A leucine, one of several along a helical stretch of the chain, marks the site considered here on an SCP2 domain-containing protein from Deinococcus. Around it lie alanines and prolines, with a few polar and positively charged side chains. The binder was a nanobody, whose three variable loops (CDR1, CDR2 and CDR3) rest on a conserved framework.

Target sequence: MAESHLGWAAGVSPLPFQNGEELEDLLTRVFQKAADPGPVQGRLALTFAIHAPDAWLRVDGRDGHAASLSRGQSARDASSDLTFAMSGETAHAFWRGELNPVAAITAGKLKLSGPLLRALALAPGLAKVQAAYRAETGGE

Starting nanobody: QVQLQESGGGLVQAGGSLRLSCAASGNISDILVMGWYRQAPGKEREFVAGINSRDTAYADSVKGRFTISRDNAKNTVYLQMNSLKPEDTAVYYCAAINKLRWKTYWGQGTQVTVSS

This is the structural model for those sequences.
């Protein structure tokens, strides 16, 4: 049952974005909806550096009160504590909950730059972000 | 499977100290990282401290007061908690992350209560 999916014979669903602006719009809504406390509790700034399409999202929790979001050039240019680099296809699978982050790193699909142990602050909130992503992308 | 057993929790007055222990058993050869999280009633679970073979990391709220350490021969990690405050009151959970399958193993938790 879990390994058999109607309509998945090609192994990939159509992506819910066709370019970087659509992906940045989507991710902005996702992180706003998720209410993930991890970046704030960890006092971390994160950058998601996506290619194919190129997209940039930064979540800044460094002040310890509320996360701020930025995108595009300002996200690209700002320094962060952790940077997650991946393709748009990998980002989709990851945030849909269809790709294990350790497996993605091992396979070279996800590159984490920065102090790895500090990423542990993000672990409790990952499911919230994934739930928000699924809600924003529907059951497509 | 990995089993994690915490111990060392209890009641302590503010300013006091406690040392938590977490013994790992089972298929432990694949553990990349061990750490401590905590959860106060009505709050989200939060990261406290983590350790791997080279480095340690701490939440800002505990830096300078808590120290994580590891005894590889015993497959045990410790959390030395000094200068305890009432806001440190929580159930403390040991966690281990396995490199072959993304899976976090959790202990049962140990209660730490800090009274004024």
């Amino acid at each position: 049952m879990a390994e058999s999916h109607l309509g998945w014979a090609a192994g990939v669903s159509p992506l819910p974005f066709q370019n970087g602006e659509e992906l940045e719009d989507l991710l902005t809504r996702v992180f706003q909806k998720a209410a993930d406390p991890g970046p704030v509790q960890g006092r971390l700034a994160l950058t998601f550096a996506i290619h194919a399409p190129d997209a940039w999202l930064r979540v800044d929790g460094r002040d310890g009160h509320a996360a701020s979001l930025s995108r595009g050039q300002s996200a690209r240019d700002a320094s962060s504590d952790l940077t997650f680099a991946m393709s748009g296809e990998t980002a989709h699978a990851f945030w849909r909950g269809e790709l294990n982050p350790v497996a993605a790193i091992t396979a070279g699909k996800l590159k984490l730059s920065g102090p790895l142990l500090r990423a542990l602050a993000l672990a409790p909130g990952l499911a919230k972000v994934q739930a928000a992503y699924r809600a924003e992308t529907g059951g497509e | 499977q990995v089993q994690l057993q915490e111990s060392g929790g209890g009641l302590v007055q503010a300013g006091g100290s406690l040392r938590l222990s977490c013994a790992a058993s089972g298929n432990i050869s694949d553990i990349l990282v061990m750490g401590w999280y905590r959860q106060a009633p009505g709050k989200e679970r939060e990261f406290v401290a983590g350790i791997n073979s080279r480095d340690t990391a701490y939440a800002d709220s505990v830096k300078g007061r808590f120290t994580i350490s590891r005894d590889n021969a015993k497959n045990t990690v410790y959390l030395q908690m000094n200068s305890l405050k009432p806001e440190d009151t929580a159930v403390y959970y040991c966690a281990a992350i396995n490199k072959l399958r993304w899976k976090t193993y959790w202990g049962q938790g140990t209660q730490v209560t800090v009274s004024s």

All structures and outcomes below were computed, and none was confirmed by experiment. Nanobody residues are numbered sequentially along the chain. The starting design, which had no reliably predicted position on the target, served as the first running best.

## Round 1: Met34→Val

The first substitution, Met34→Val, shortened a side chain in the binder's CDR1. Without a dependable starting complex, no contacts could be assigned to the methionine.

Predicted affinity was higher, and the variant became the running best. Val34 made no consistent contact with the target, so the contacts did not explain the gain. A compact, branched residue may have altered how the loop was supported.

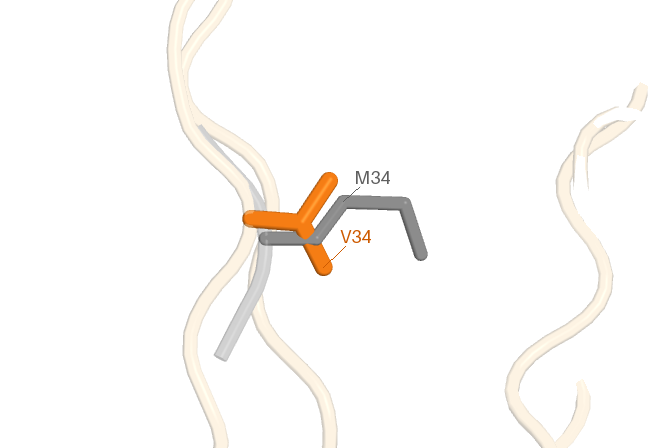
Met34→Val is shown with the old side chain gray and the new one orange; target residues, blue in the close-ups, are too distant to appear here. The close-ups each come from a single predicted structure, whose polar contacts are dashed; the discussion ignores those that don't recur across predictions.

## Round 2: Lys99→Asn

Lys99→Asn replaced a CDR3 lysine that grazed the target's Val102 and Thr106.

The modelled interaction got weaker, and Lys99 was kept. The variant could not be placed reliably on the target. The lysine's length or charge may have mattered, although its faint contacts offered little explanation.

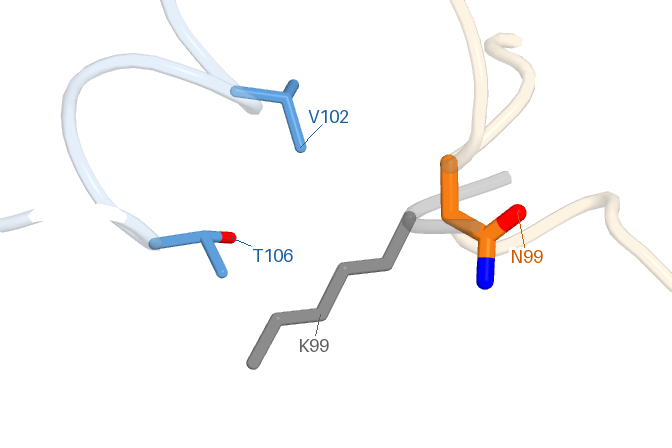
Lys99→Asn is shown beside target Val102 and Thr106.

## Round 3: Positions 33, 50 and 52

Val33→Pro in CDR1 was combined with Gly50→Asn and Asn52→Gly in CDR2. Val33 had rested against the target's Leu117 and Leu120, Gly50 had brushed both, and Asn52 had lain against Leu117.

The result was a large predicted loss, and all three were discarded. No credible complex emerged. Proline restricts a backbone and glycine loosens it, so the surface facing the leucines may have been distorted, but no single substitution could be blamed.

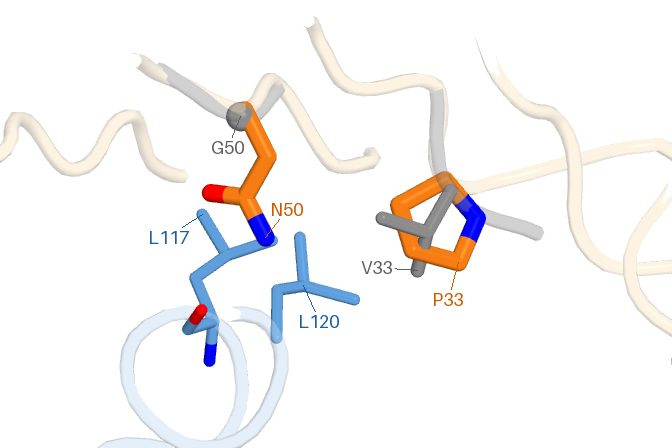
Val33→Pro and Gly50→Asn are laid onto the earlier pose, with target Leu117 and Leu120.

## Round 4: Ala57→Tyr

In CDR2, Ala57→Tyr enlarged a residue that sat against the target's Leu117.

Predicted affinity was much higher, making this the running best. Tyr57 pressed against target Gly42, Leu117 and Arg118 and formed a hydrogen bond to the Gly42 backbone. Tyrosine probably suited this spot because its ring could span two segments of the target while offering a polar group to the main chain.

Elsewhere, binder Asp60 gained a hydrogen bond between its backbone and that of target Gln41. Binder Ile97 and Trp102 settled against target Leu116 and Ile105, respectively, while binder Asn52 drew back from Leu117.

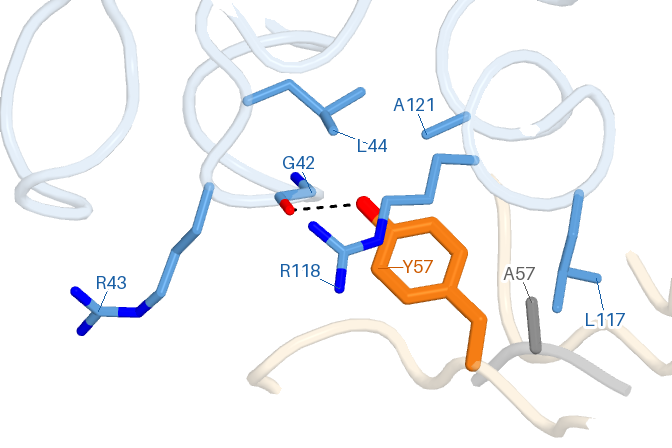
Ala57→Tyr is shown among target Gly42, Arg43, Leu44, Leu117, Arg118 and Ala121.

## Round 5: Positions 52, 55 and 57

Asn52→Gly, Asp55→Trp and Tyr57→Arg all fell in CDR2. Asn52 and Asp55 had only skimmed target Leu117, whereas Tyr57 had bridged Gly42, Leu117 and Arg118.

The modelled interaction became far weaker, and the running best stood. The variant had no well-defined binding position. Losing the tyrosine ring and bringing a positive charge near target Arg118 was a plausible cause, though the other substitutions could have contributed.

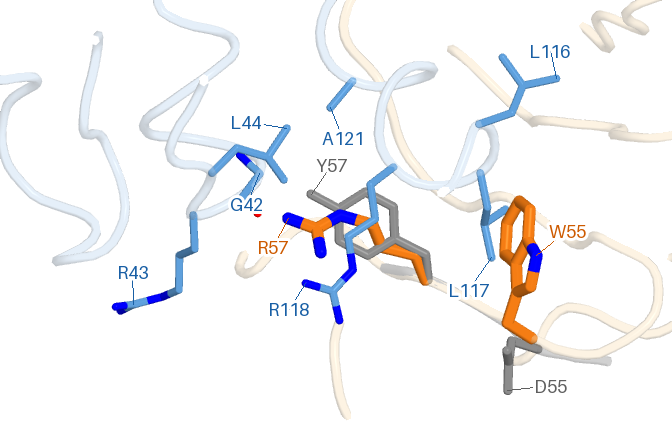
Tyr57→Arg and Asp55→Trp are laid onto the earlier pose, near target residues including Gly42, Leu117 and Arg118.

## Round 6: Positions 34, 56 and 59

This round joined Val34→Leu in CDR1 with Thr56→Phe and Ala59→His in CDR2. The old residues had made marginal contact with target Leu120, Leu117 and Gln41, respectively.

Predicted affinity fell sharply, so none was retained. The complex was no longer predicted with confidence. Each substitution added bulk, which suggested crowding at the interface or within the nanobody.

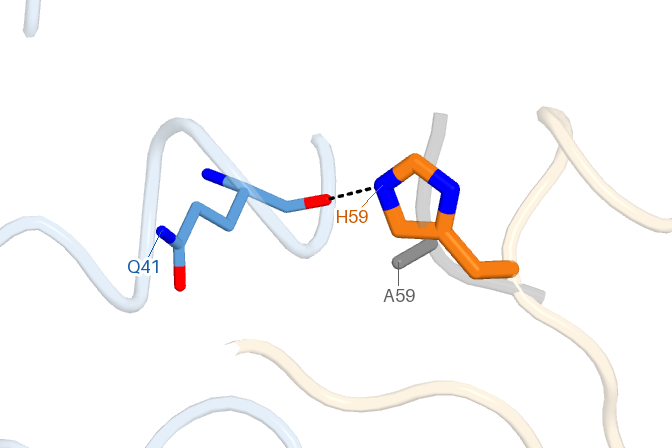
Ala59→His is shown beside target Gln41.

## Round 7: Ile97→Phe

Ile97→Phe introduced an aromatic ring into CDR3, where the isoleucine had leaned on target Leu116.

A large predicted loss followed, and Ile97 stayed. No trustworthy contacts could be assigned to the phenylalanine. Although both residues are hydrophobic, the longer, flat side chain may have fitted poorly with the loop as it then stood.

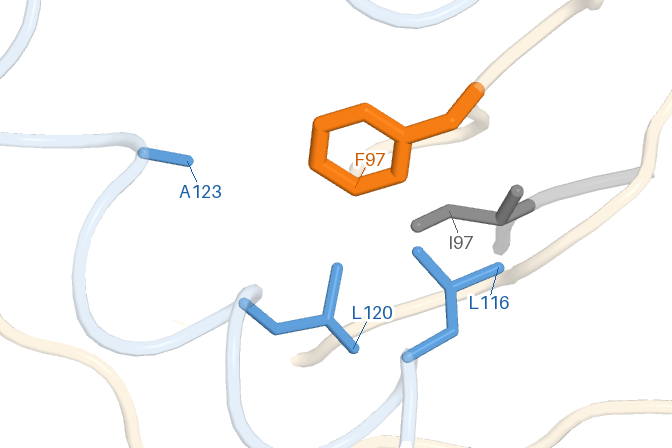
Ile97→Phe is shown with target Leu116, Leu120 and Ala123.

## Round 8: Lys99→Tyr

Lys99→Tyr changed a CDR3 residue that by now had no persistent contact with the target.

Predicted affinity was much lower, and the lysine remained. The variant found no settled position. Contacts did not account for this, but the losses with both asparagine and tyrosine suggested an indirect role for lysine, perhaps through charge or loop conformation.

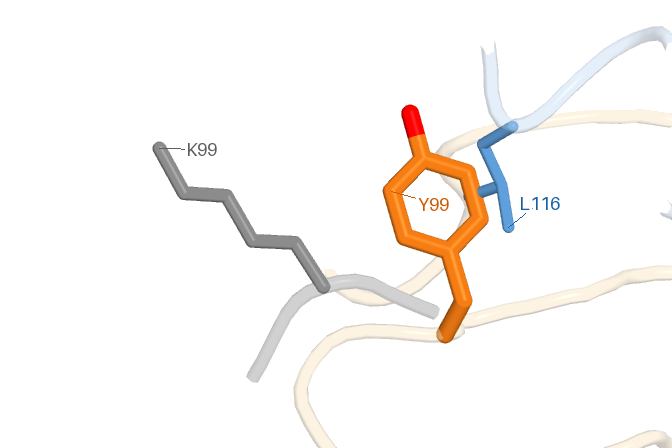
Lys99→Tyr is laid onto the earlier pose, with target Leu116.

## Round 9: Positions 55 and 57

Asp55→Asn neutralized a CDR2 residue at the fringe of target Leu117. Alongside it, Tyr57→Gly removed the side chain that had met Gly42, Leu117 and Arg118.

The pair weakened the modelled interaction greatly and was dropped. The binder's placement became uncertain. Glycine could replace none of the ring's packing, which made it the likelier cause, although the two effects were not separated.

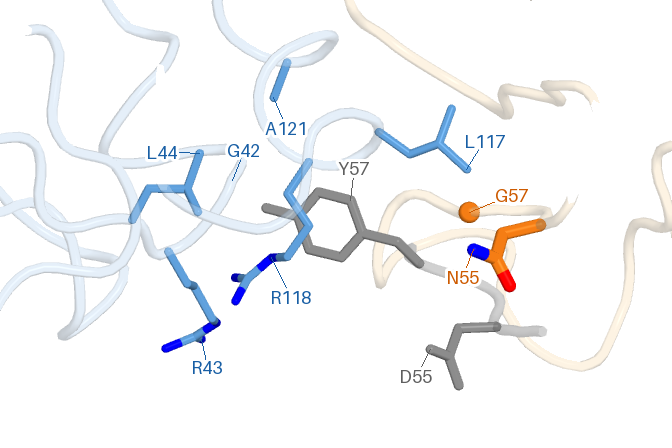
Tyr57→Gly and Asp55→Asn are shown near target residues including Gly42, Leu117 and Arg118.

## Round 10: Positions 33, 59 and 101

Val33→Gly, Ala59→Gly and Arg101→Lys altered one residue in each loop. Val33 had nestled against target Leu116, Leu117 and Leu120, while Ala59 had lightly touched Gln41 and Arg101 had grazed Val102.

Together they brought a large predicted loss, leaving the running best unchanged. No dependable arrangement was found. The glycines may have cost both hydrophobic contact and loop rigidity.

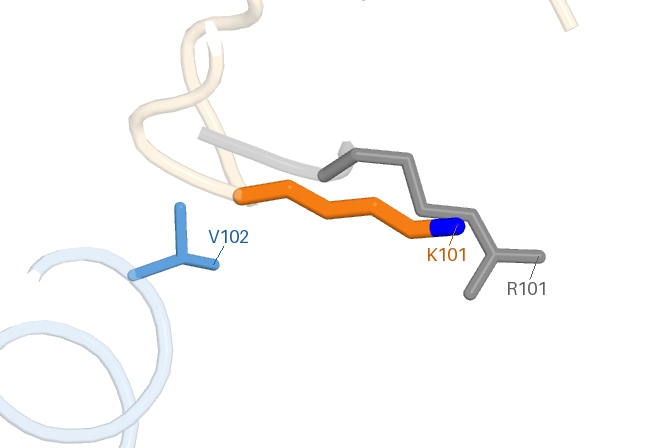
Arg101→Lys is laid onto the earlier pose, beside target Val102.

## Round 11: Tyr57→Trp

Tyr57→Trp exchanged one aromatic residue for another in CDR2. The tyrosine had bonded to the target's Gly42 backbone and lain across Leu117 and Arg118.

Predicted affinity dropped steeply, and Tyr57 was kept. The tryptophan variant could not be positioned reliably. This isolated change suggested that aromatic character was not enough, and that the site favored tyrosine's narrower ring, its hydroxyl group, or both.

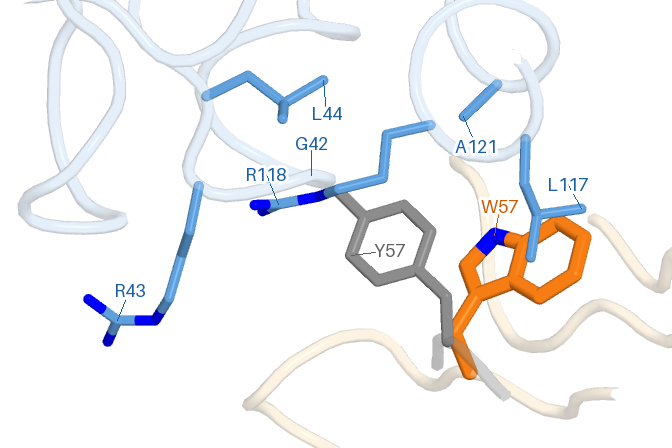
Tyr57→Trp is shown among target Gly42, Arg43, Leu44, Leu117, Arg118 and Ala121.

## Round 12: Ile51→Phe

Ile51→Phe enlarged a CDR2 residue that only just reached target Leu117.

The modelled interaction got much weaker, so the substitution was rejected. No clear binding mode remained. This position usually points into a nanobody's own core, where a ring might have disturbed the support for CDR2.

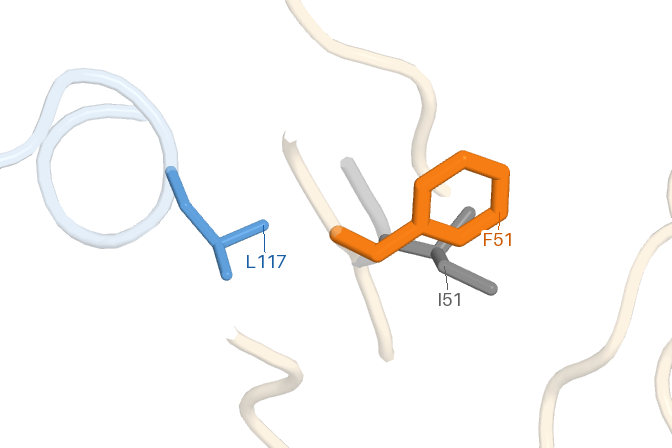
Ile51→Phe is shown with target Leu117.

## Round 13: Val33→Ile

Val33→Ile added one carbon to the CDR1 side chain lying against target Leu116, Leu117 and Leu120.

Predicted affinity was essentially unchanged, and the running best kept valine. Ile33 met the same leucines, but binder Leu32 and Ile97 lost their packing against Leu116. The extra bulk appeared to be tolerated without net benefit.

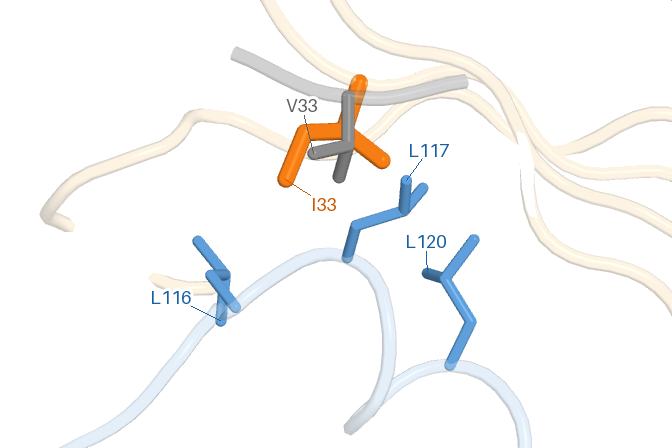
Val33→Ile is shown against target Leu116, Leu117 and Leu120.

## Round 14: Positions 97, 103 and 104

Ile97→Phe, Lys103→Pro and Thr104→Pro were made together in CDR3. Ile97 had rested on target Leu116, Lys103 had brushed Val102, and Thr104 had lacked a steady partner.

The combination gave a predicted gain and became the running best. The nanobody shifted on the target, and Phe97 lay against Leu120 and Ala123, while neither proline made lasting contact. Binder Glu44 met target Pro37, Asn52 returned to Leu117, and Tyr57 formed a hydrogen bond to Arg118. In exchange, binder Leu32 and Val33 lost their packing against Leu116, as did Glu44 against Lys128.

Ile97→Phe alone had caused a large predicted loss in round 7, so its effect depended on context. One or both prolines may have shaped CDR3 to accommodate the ring, although they were never tried without it.

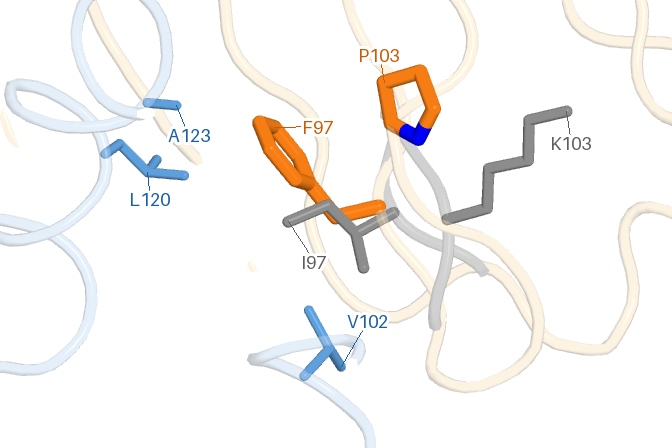
Ile97→Phe and Lys103→Pro are shown with the old binder laid onto the new pose, beside target Val102, Leu120 and Ala123.

## Round 15: Positions 33 and 98

Val33→Ala in CDR1 was paired with Asn98→Thr in CDR3. Val33 had contacted target Leu117 and Leu120, and Asn98 had skimmed Asn100 and Val102.

The modelled interaction got stronger, and both substitutions were carried forward. Ala33 still sat against Leu120, while Thr98 only grazed Val102. Binder Glu44 moved from target Pro37 back to Lys128, and binder Glu46 gained a hydrogen bond to Gln41. Tyr57 traded its bond to Arg118 for one to the Gly42 backbone, and Lys99 lost a backbone hydrogen bond to target Asn100. A small resettling of the interface may explain the gain, but neither substitution could be credited alone.

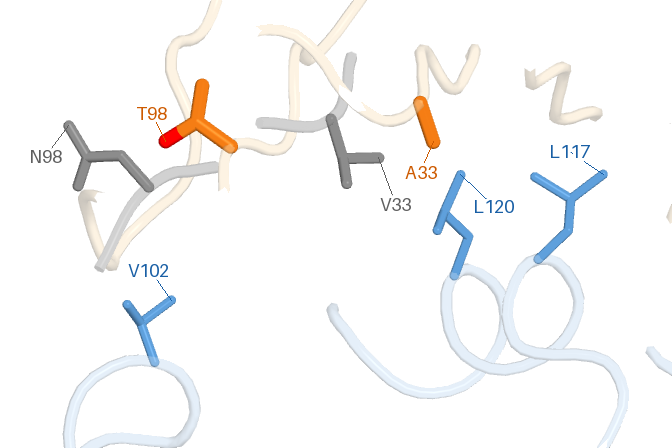
Val33→Ala and Asn98→Thr are shown with target Val102, Leu117 and Leu120.

## Round 16: Ile51→Tyr

Ile51→Tyr replaced the CDR2 isoleucine, which remained in faint contact with target Leu117.

Predicted affinity was lower, and Ile51 was retained. Tyr51 touched Leu117 just as lightly, but other contacts changed. The binder lost the links from Ala33 to Leu120, Glu44 to Lys128 and Glu46 to Gln41, and regained those from Glu44 to Pro37, Tyr57 to Arg118 and Lys99 to Asn100. As with phenylalanine, a ring here probably acted indirectly, by displacing neighboring binder residues.

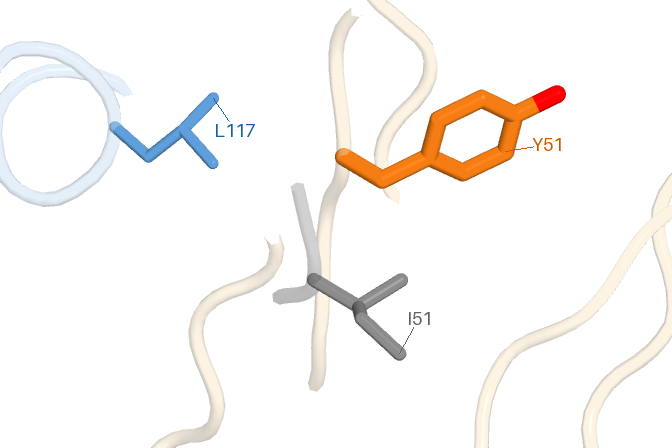
Ile51→Tyr is shown with target Leu117.

## The final design

The best design overall came from round 15. It carried Val33→Ala, Met34→Val, Ala57→Tyr, Ile97→Phe, Asn98→Thr, Lys103→Pro and Thr104→Pro. Its predicted affinity was far higher than that of the starting nanobody, and its interface was modelled with confidence.

Final sequence: QVQLQESGGGLVQAGGSLRLSCAASGNISDILAVGWYRQAPGKEREFVAGINSRDTYYADSVKGRFTISRDNAKNTVYLQMNSLKPEDTAVYYCAAFTKLRWPPYWGQGTQVTVSS

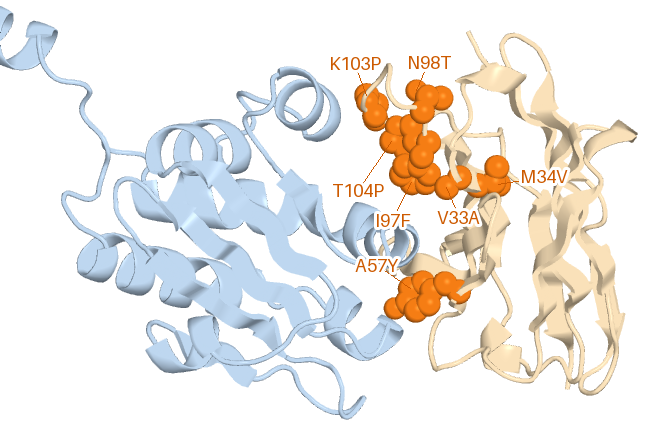
The final complex is shown with the target pale blue, the binder pale orange and the side chains that differ from the start as orange spheres.

## What the target favored

The predictions favored hydrophobic cover for the target's Leu117 and Leu120, bordered by polar contacts. The clearest preference was for tyrosine at binder position 57, which lay against target Gly42, Leu44, Leu117 and Arg118 and bonded to the Gly42 backbone. Binder Asn52 also met Leu117. A small Ala33 and an aromatic Phe97 covered Leu120, with the alanine favored alongside Thr98 and the phenylalanine only alongside Pro103 and Pro104.

Several binder residues contributed without ever being varied. Phe47 lay against target Leu120 and Ala121, Tyr37 bonded to the Leu120 backbone and met Pro124, and Trp102 covered Asn100, Pro101, Val102 and Leu126. Acidic framework residues supplied the border: Glu44 and Asp60 formed salt bridges with target Lys128 and Arg43, respectively, and Glu46 bonded to Gln41.

The predictions disfavored replacing the binder's Tyr57 or Lys99, placing a ring at position 51, and making combined substitutions that added glycines or several bulkier side chains to CDR1 and CDR2.